The target is a YlxR domain-containing protein from Actinomycetes.

Target sequence: MSGRTHARVCPERTCVGCRERAAKSDLLRIVVIEGECVPDDRGTLPGRGAYVHPALVCFDLAVRRRAFPRAFRAQGPLDTAAARRYVEQAAP

Starting nanobody (VHH), numbered sequentially along the chain: QLQLVESGGGLVQAGGSLRLSCTASGSTKSMGWFRQGPGKEREFVAYIFLGIGFTYYADSVKGRFTISRDNAKNTLYLQMNSLKSEDTAVYYCAAKPRGQLFTEVWGKGTRVTVSS

All structures and effects on binding described here come from computed models of the complex, not from measurements.

The first step introduces I52L+F102R into the starting nanobody and is predicted to diminish binding sharply. In the parent sequence, binder I52 rests against target I33 and L45, while binder F102 covers the target loop of P77, L78 and D79. The variant cannot be placed reliably on the target, so its contacts are unknown and the loss cannot be assigned to either mutation.

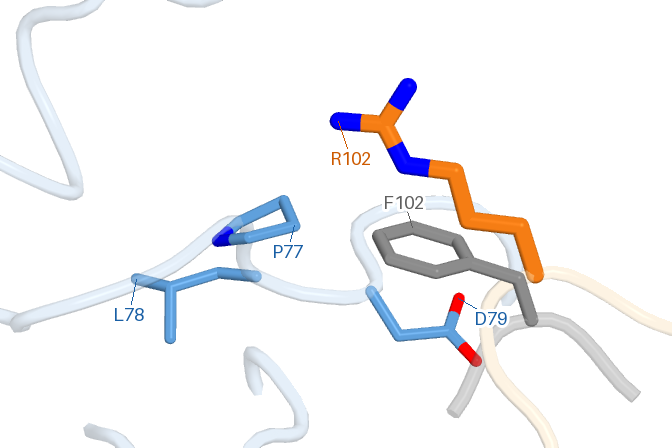
Binder F102R beside target P77, L78 and D79, with the old side chain in gray, the new one in orange and target residues in blue. Dashes in these pictures mark polar contacts in a single prediction; the text follows the consensus of the predictions, so the two can differ.

F102Y, made alone, comes out behind the starting sequence in the prediction. The tyrosine keeps contact with target P77 but no longer lies against L78 or D79. Since the two rings differ only by a hydroxyl, this loop appears to accommodate an unsubstituted, nonpolar ring more readily.

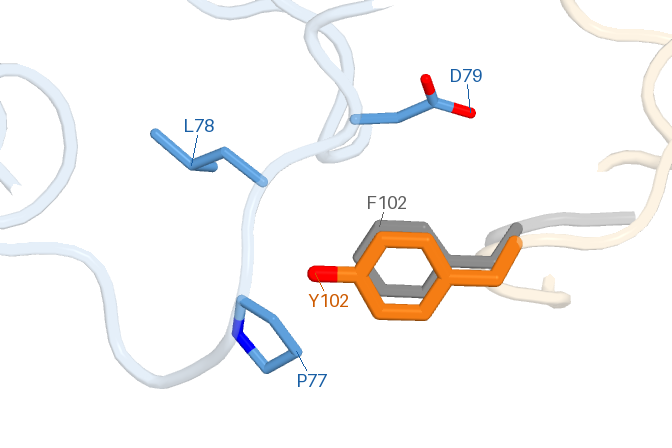
Binder F102Y with target P77, L78 and D79.

G51R is predicted to boost binding. Binder G51 has no persistent contact with the target, whereas the arginine reaches target I33. Its long aliphatic stem probably adds packing at a position that previously had no side chain to offer. The G51R variant becomes the parent sequence.

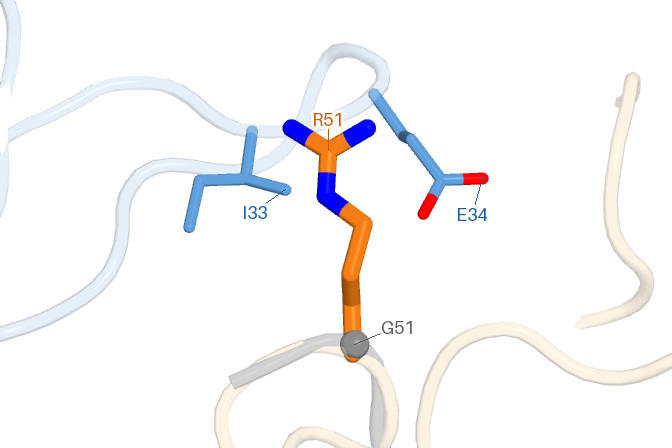
Binder G51R near target I33 and E34.

With K29I+F49I, the nanobody underperforms its parent by a wide margin in silico. Binder K29 hydrogen-bonds to the backbone of target E34 and lies along E34 and E36, while binder F49 spans target E36, V38, P39 and A82. The variant yields no dependable binding geometry. Removing a positive charge beside two glutamates and shrinking a broadly engaged side chain could both contribute.

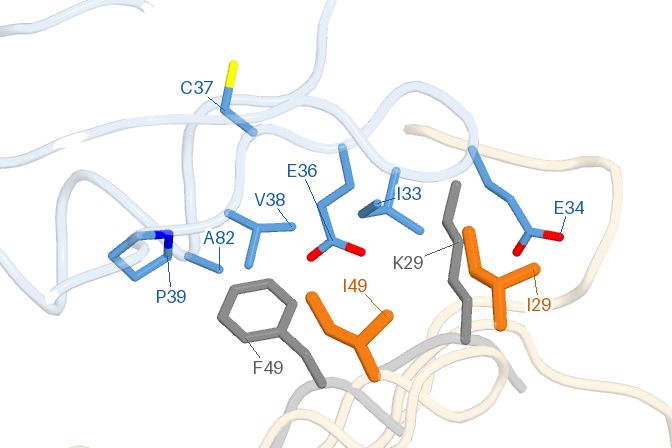
Binder K29I+F49I with nearby target residues, including E34, E36, V38, P39 and A82.

The next step, L101R+F102H, comes out behind in the prediction. Binder L101 touches target G35, and binder F102 covers target P77 to D79, but neither replacement holds a lasting contact. Polar side chains seem to fit these loop surfaces less well. Elsewhere, the backbone of binder D59 gains a hydrogen bond to target Q89 and binder K96 meets target D79, without making up the difference.

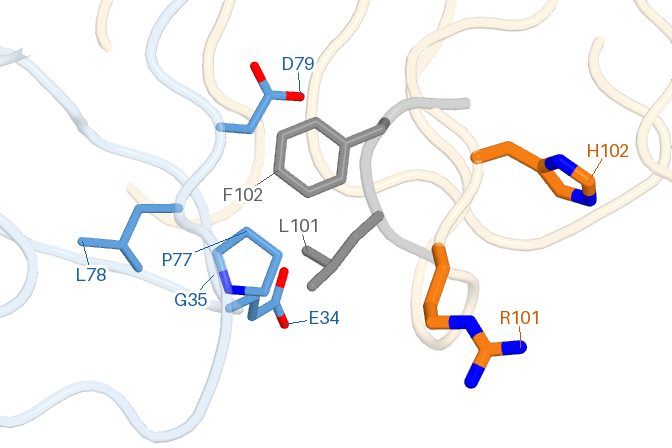
Binder L101R+F102H with target E34, G35 and P77 to D79.

Y47L is predicted to diminish binding severely. The binder's tyrosine sits against A82 on a target helix, and with leucine in its place the complex has no reliable arrangement. Leucine is shorter and lacks a polar tip, which may matter here, although the modest original contact does not explain so large an effect.

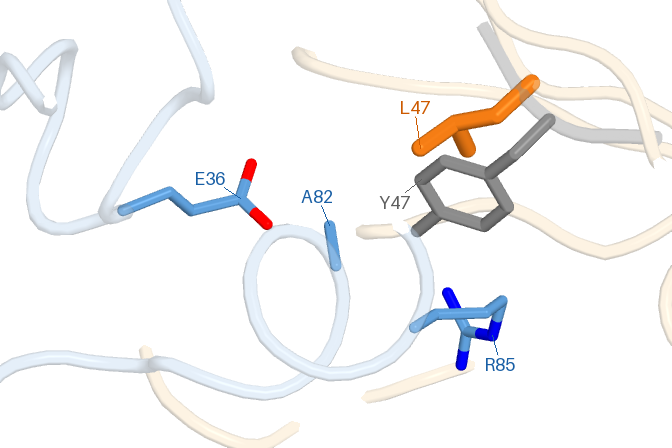
Binder Y47L with target E36, A82 and R85.

Combining Y47I+F102M leaves the design far behind the parent sequence in the prediction. Binder I47 only grazes target A82, and binder M102 retains target D79 while giving up P77 and L78. Neighboring residues shift as well: binder F49 loses target P39 and A82, although binder F54 picks up target V38 and L45. Both mutated positions lose packing, and their shares of the decline cannot be separated.

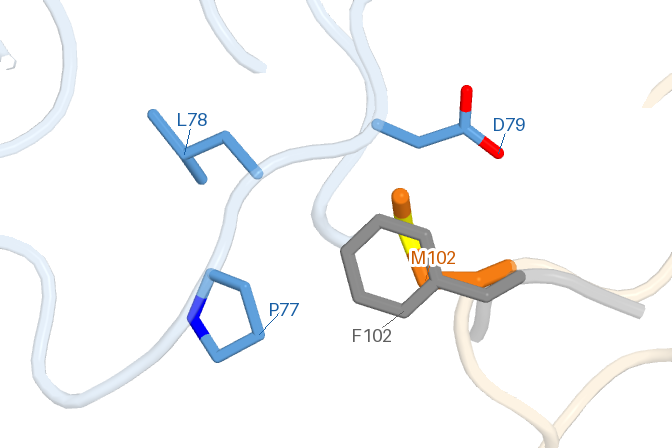
Binder F102M beside target P77, L78 and D79.

F102Y, now made on the parent carrying G51R, underperforms in silico. This time the tyrosine hydrogen-bonds to the backbone of target P77 and lies against P77 and D79, but it still lacks the phenylalanine's contact with L78. That loss is common to both backgrounds, which suggests that covering the loop matters more than adding a polar bond at its edge.

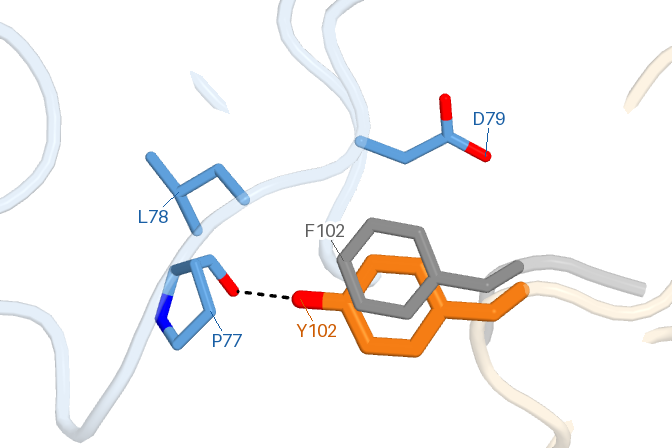
Binder F102Y and the target loop of P77, L78 and D79.

For K29H+F102A, the prediction is greatly diminished binding. No trustworthy placement emerges to show what becomes of the contacts of binder K29 with target E34 and E36, or of binder F102 with target P77 to D79. Histidine is shorter than lysine and mostly neutral, and alanine removes the phenyl ring entirely, so either mutation could be costly.

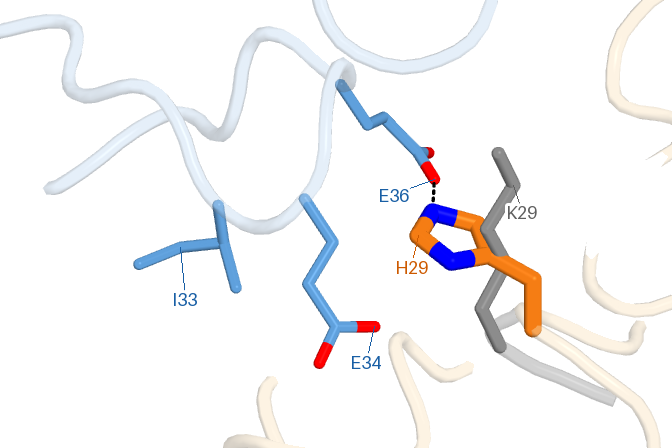
Binder K29H near target I33, E34 and E36.

I52H comes out behind in the prediction. The isoleucine contacts target I33 and L45, whereas the histidine keeps L45, loses I33 and forms a hydrogen bond to the backbone of target P39. The salt bridge from binder K96 to target E36 also disappears. A polar ring is probably a poorer match for this aliphatic patch, even when it finds a bonding partner.

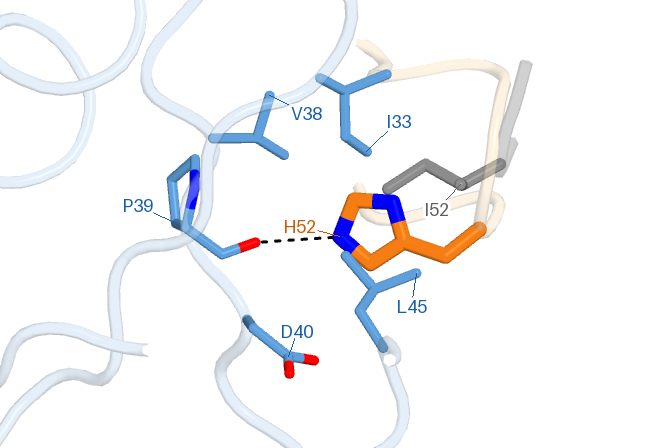
Binder I52H with target I33, V38, P39, D40 and L45.

The mutation Y56E is predicted to diminish binding. Binder Y56 hydrogen-bonds to the backbone of target A82 and lies against R85 and Y86 on the same helix. Glutamate instead touches A82 and forms a salt bridge with R85, while binder Y47 loses target A82 and binder F49 loses target P39. The charge pair apparently cannot replace the ring's packing against target Y86.

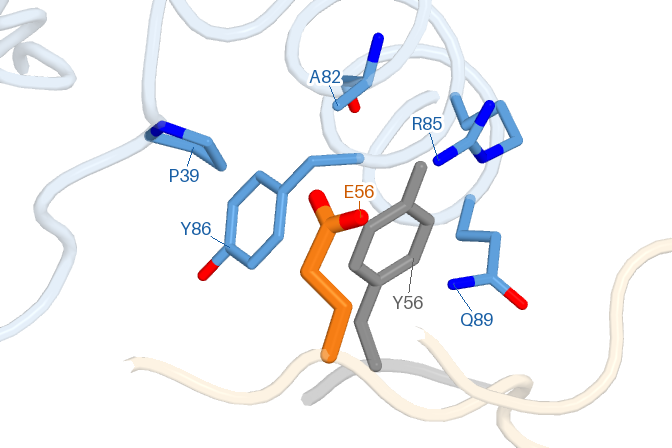
Binder Y56E with target P39, A82, R85, Y86 and Q89.

Y47E+I52V outperforms the parent sequence in silico. Valine preserves the isoleucine's contacts with target I33 and L45, while binder E47 only brushes target A82, where the tyrosine rested, and R85. Binder K29 gains a salt bridge to target E36 and binder F54 gains target V38 and D40, although binder S30 and F44 lose contacts. The smaller valine may let its neighbors settle differently, and glutamate may benefit from the nearby arginine, but neither effect is isolated. Both mutations join G51R in the parent sequence.

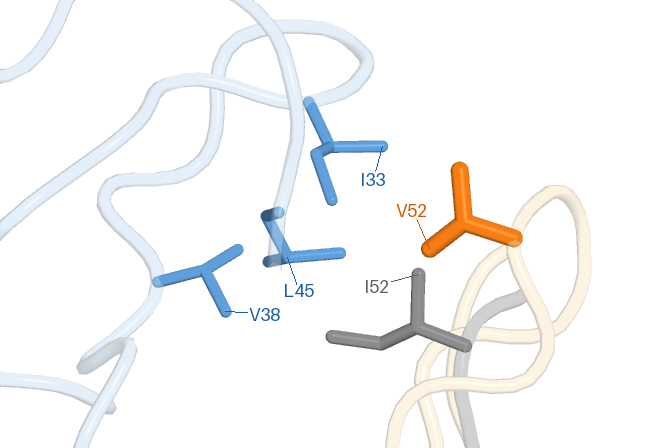
Binder I52V with target I33, V38 and L45.

In the following step, F54Y+T55S comes out ahead in the prediction. Binder F54 lies against target V38, D40, R42 and L45. Tyrosine keeps all but V38 and adds hydrogen bonds to D40 and D41 and to the backbone of D41 and R42. Binder position 55 bonds to target R42 through its backbone, whether it is threonine or serine. The contacts suggest that a hydroxyl suits this polar loop, though this step does not separate the mutations. Both are carried forward.

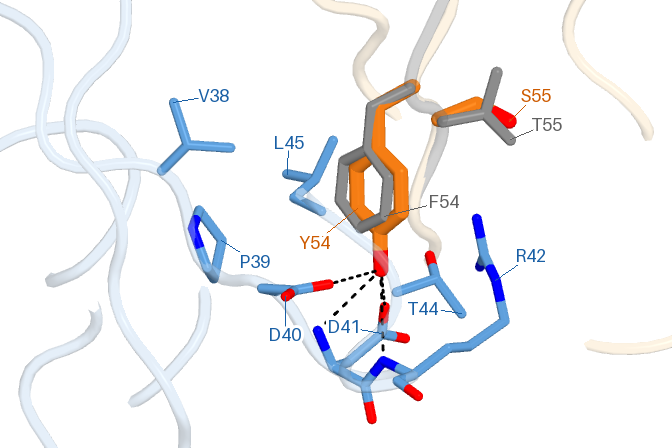
Binder F54Y+T55S with target V38 to R42, T44 and L45.

Y54R underperforms the new parent in silico. Arginine forms salt bridges with target D40 and D41, hydrogen-bonds to T44 and still touches R42 and L45. However, it loses the tyrosine's bonds to the loop backbone and brings a positive charge close to target R42, which also loses its bond to binder S55. Repulsion and the missing backbone bonds plausibly outweigh the new charge pairs.

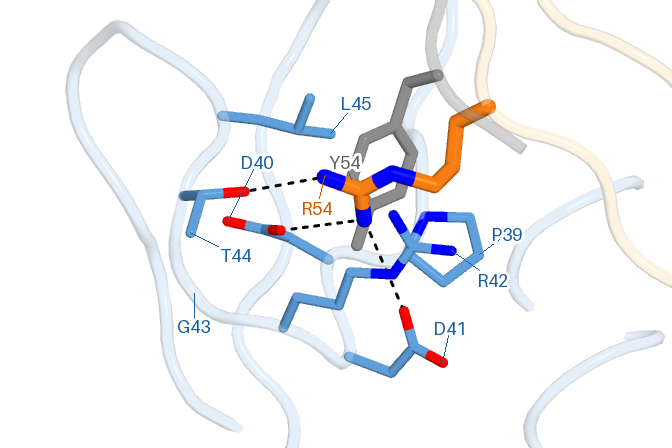
Binder Y54R beside target P39 to L45.

F49I+Y56M is predicted to diminish binding. At binder position 49, phenylalanine contacts target E36, V38 and A82, whereas isoleucine contacts I33 and V38 and no longer reaches the helix. Binder M56 touches target P39 and Y86 just as the tyrosine does. The visible change is therefore mainly at position 49, but a cost from losing the ring at 56 cannot be excluded.

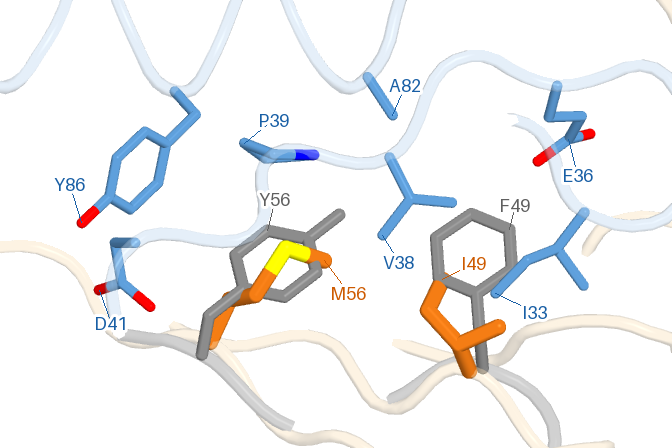
Binder F49I+Y56M with target residues including I33, E36, V38, P39, A82 and Y86.

The pair Y54F+R98P falls far behind in the prediction. Without its hydroxyl, binder residue 54 loses the hydrogen bonds to target D40, D41 and R42 and touches only P39. Binder R98 forms a salt bridge with target E34, whereas proline makes no stable contact and may also constrain the binder loop. The salt bridge from binder K29 to target E36 is lost too, so polar contacts suffer on both sides of the target strand.

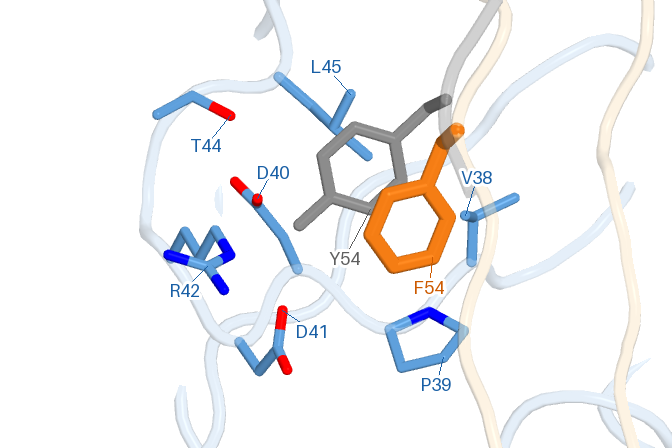
Binder Y54F with target V38 to R42, T44 and L45.

Y54F+L101I underperforms the parent sequence in silico. Phenylalanine again trades the tyrosine's hydrogen bonds for contact with target P39, and binder S55 loses its bond to target R42. Binder I101 keeps the leucine's contacts with target G35 and P77 and extends to L78 and D79. Since contacts grow at 101, the missing hydroxyl is the likelier cause, although Y54F is not tested alone.

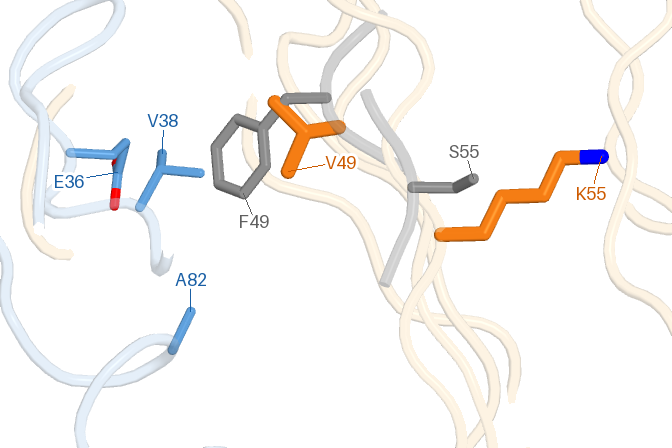
Binder F49V+S55K with target E36, V38 and A82.



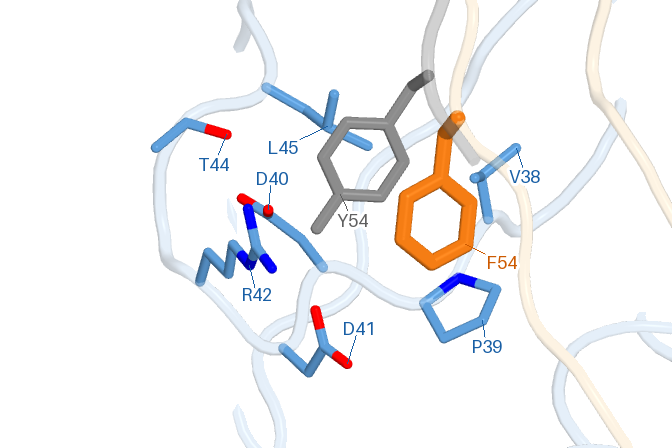
Binder Y54F near target V38 to R42, T44 and L45.

F49V+S55K, the step that immediately precedes Y54F+L101I on the same parent, is predicted to diminish binding. Valine scarcely reaches target V38, where phenylalanine spans E36, V38 and A82. Lysine loses the serine's backbone bond to target R42 and finds no lasting partner, and binder Y54 loses its hydrogen bonds to target D41 and R42. Reduced packing and a positive charge near target R42 may both contribute.

The best design overall carries Y47E+G51R+I52V+F54Y+T55S. It comes out far ahead of the starting nanobody in the prediction, and its interface is modelled with confidence.

Final sequence: QLQLVESGGGLVQAGGSLRLSCTASGSTKSMGWFRQGPGKEREFVAEIFLRVGYSYYADSVKGRFTISRDNAKNTLYLQMNSLKSEDTAVYYCAAKPRGQLFTEVWGKGTRVTVSS

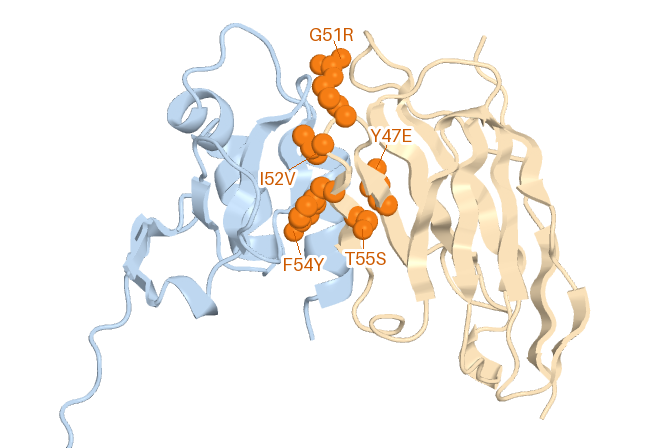
The whole final complex, with the target in pale blue, the binder in pale orange and side chains that differ from the start as orange spheres.

The predictions favor a binder with nonpolar packing flanked by complementary charges. Phenylalanine is preferred at binder position 49, where it links target E36 and V38 to A82, and at 102, where it covers target P77 to D79. A small branched side chain such as valine at 52 suits target I33 and L45. Tyrosine at 54 hydrogen-bonds to the target's D40 to R42 loop, supported by the backbone of binder S55, and tyrosine at 56 lies against target P39 and Y86. Binder K29, R51, K96 and R98 supply positive charge for target E34, E36 and D79, while binder E47 and E104 pair with target R85 in the final model.

The predictions disfavor leucine at binder position 47, histidine at 52, arginine at 54, glutamate at 56 and tyrosine at 102. Paired mutations also argue, less directly, against shrinking binder F49, dropping the hydroxyl of Y54 or removing the charges at 29 and 98. On this target, a new salt bridge or hydrogen bond is generally favored only when the surrounding packing and backbone bonds survive.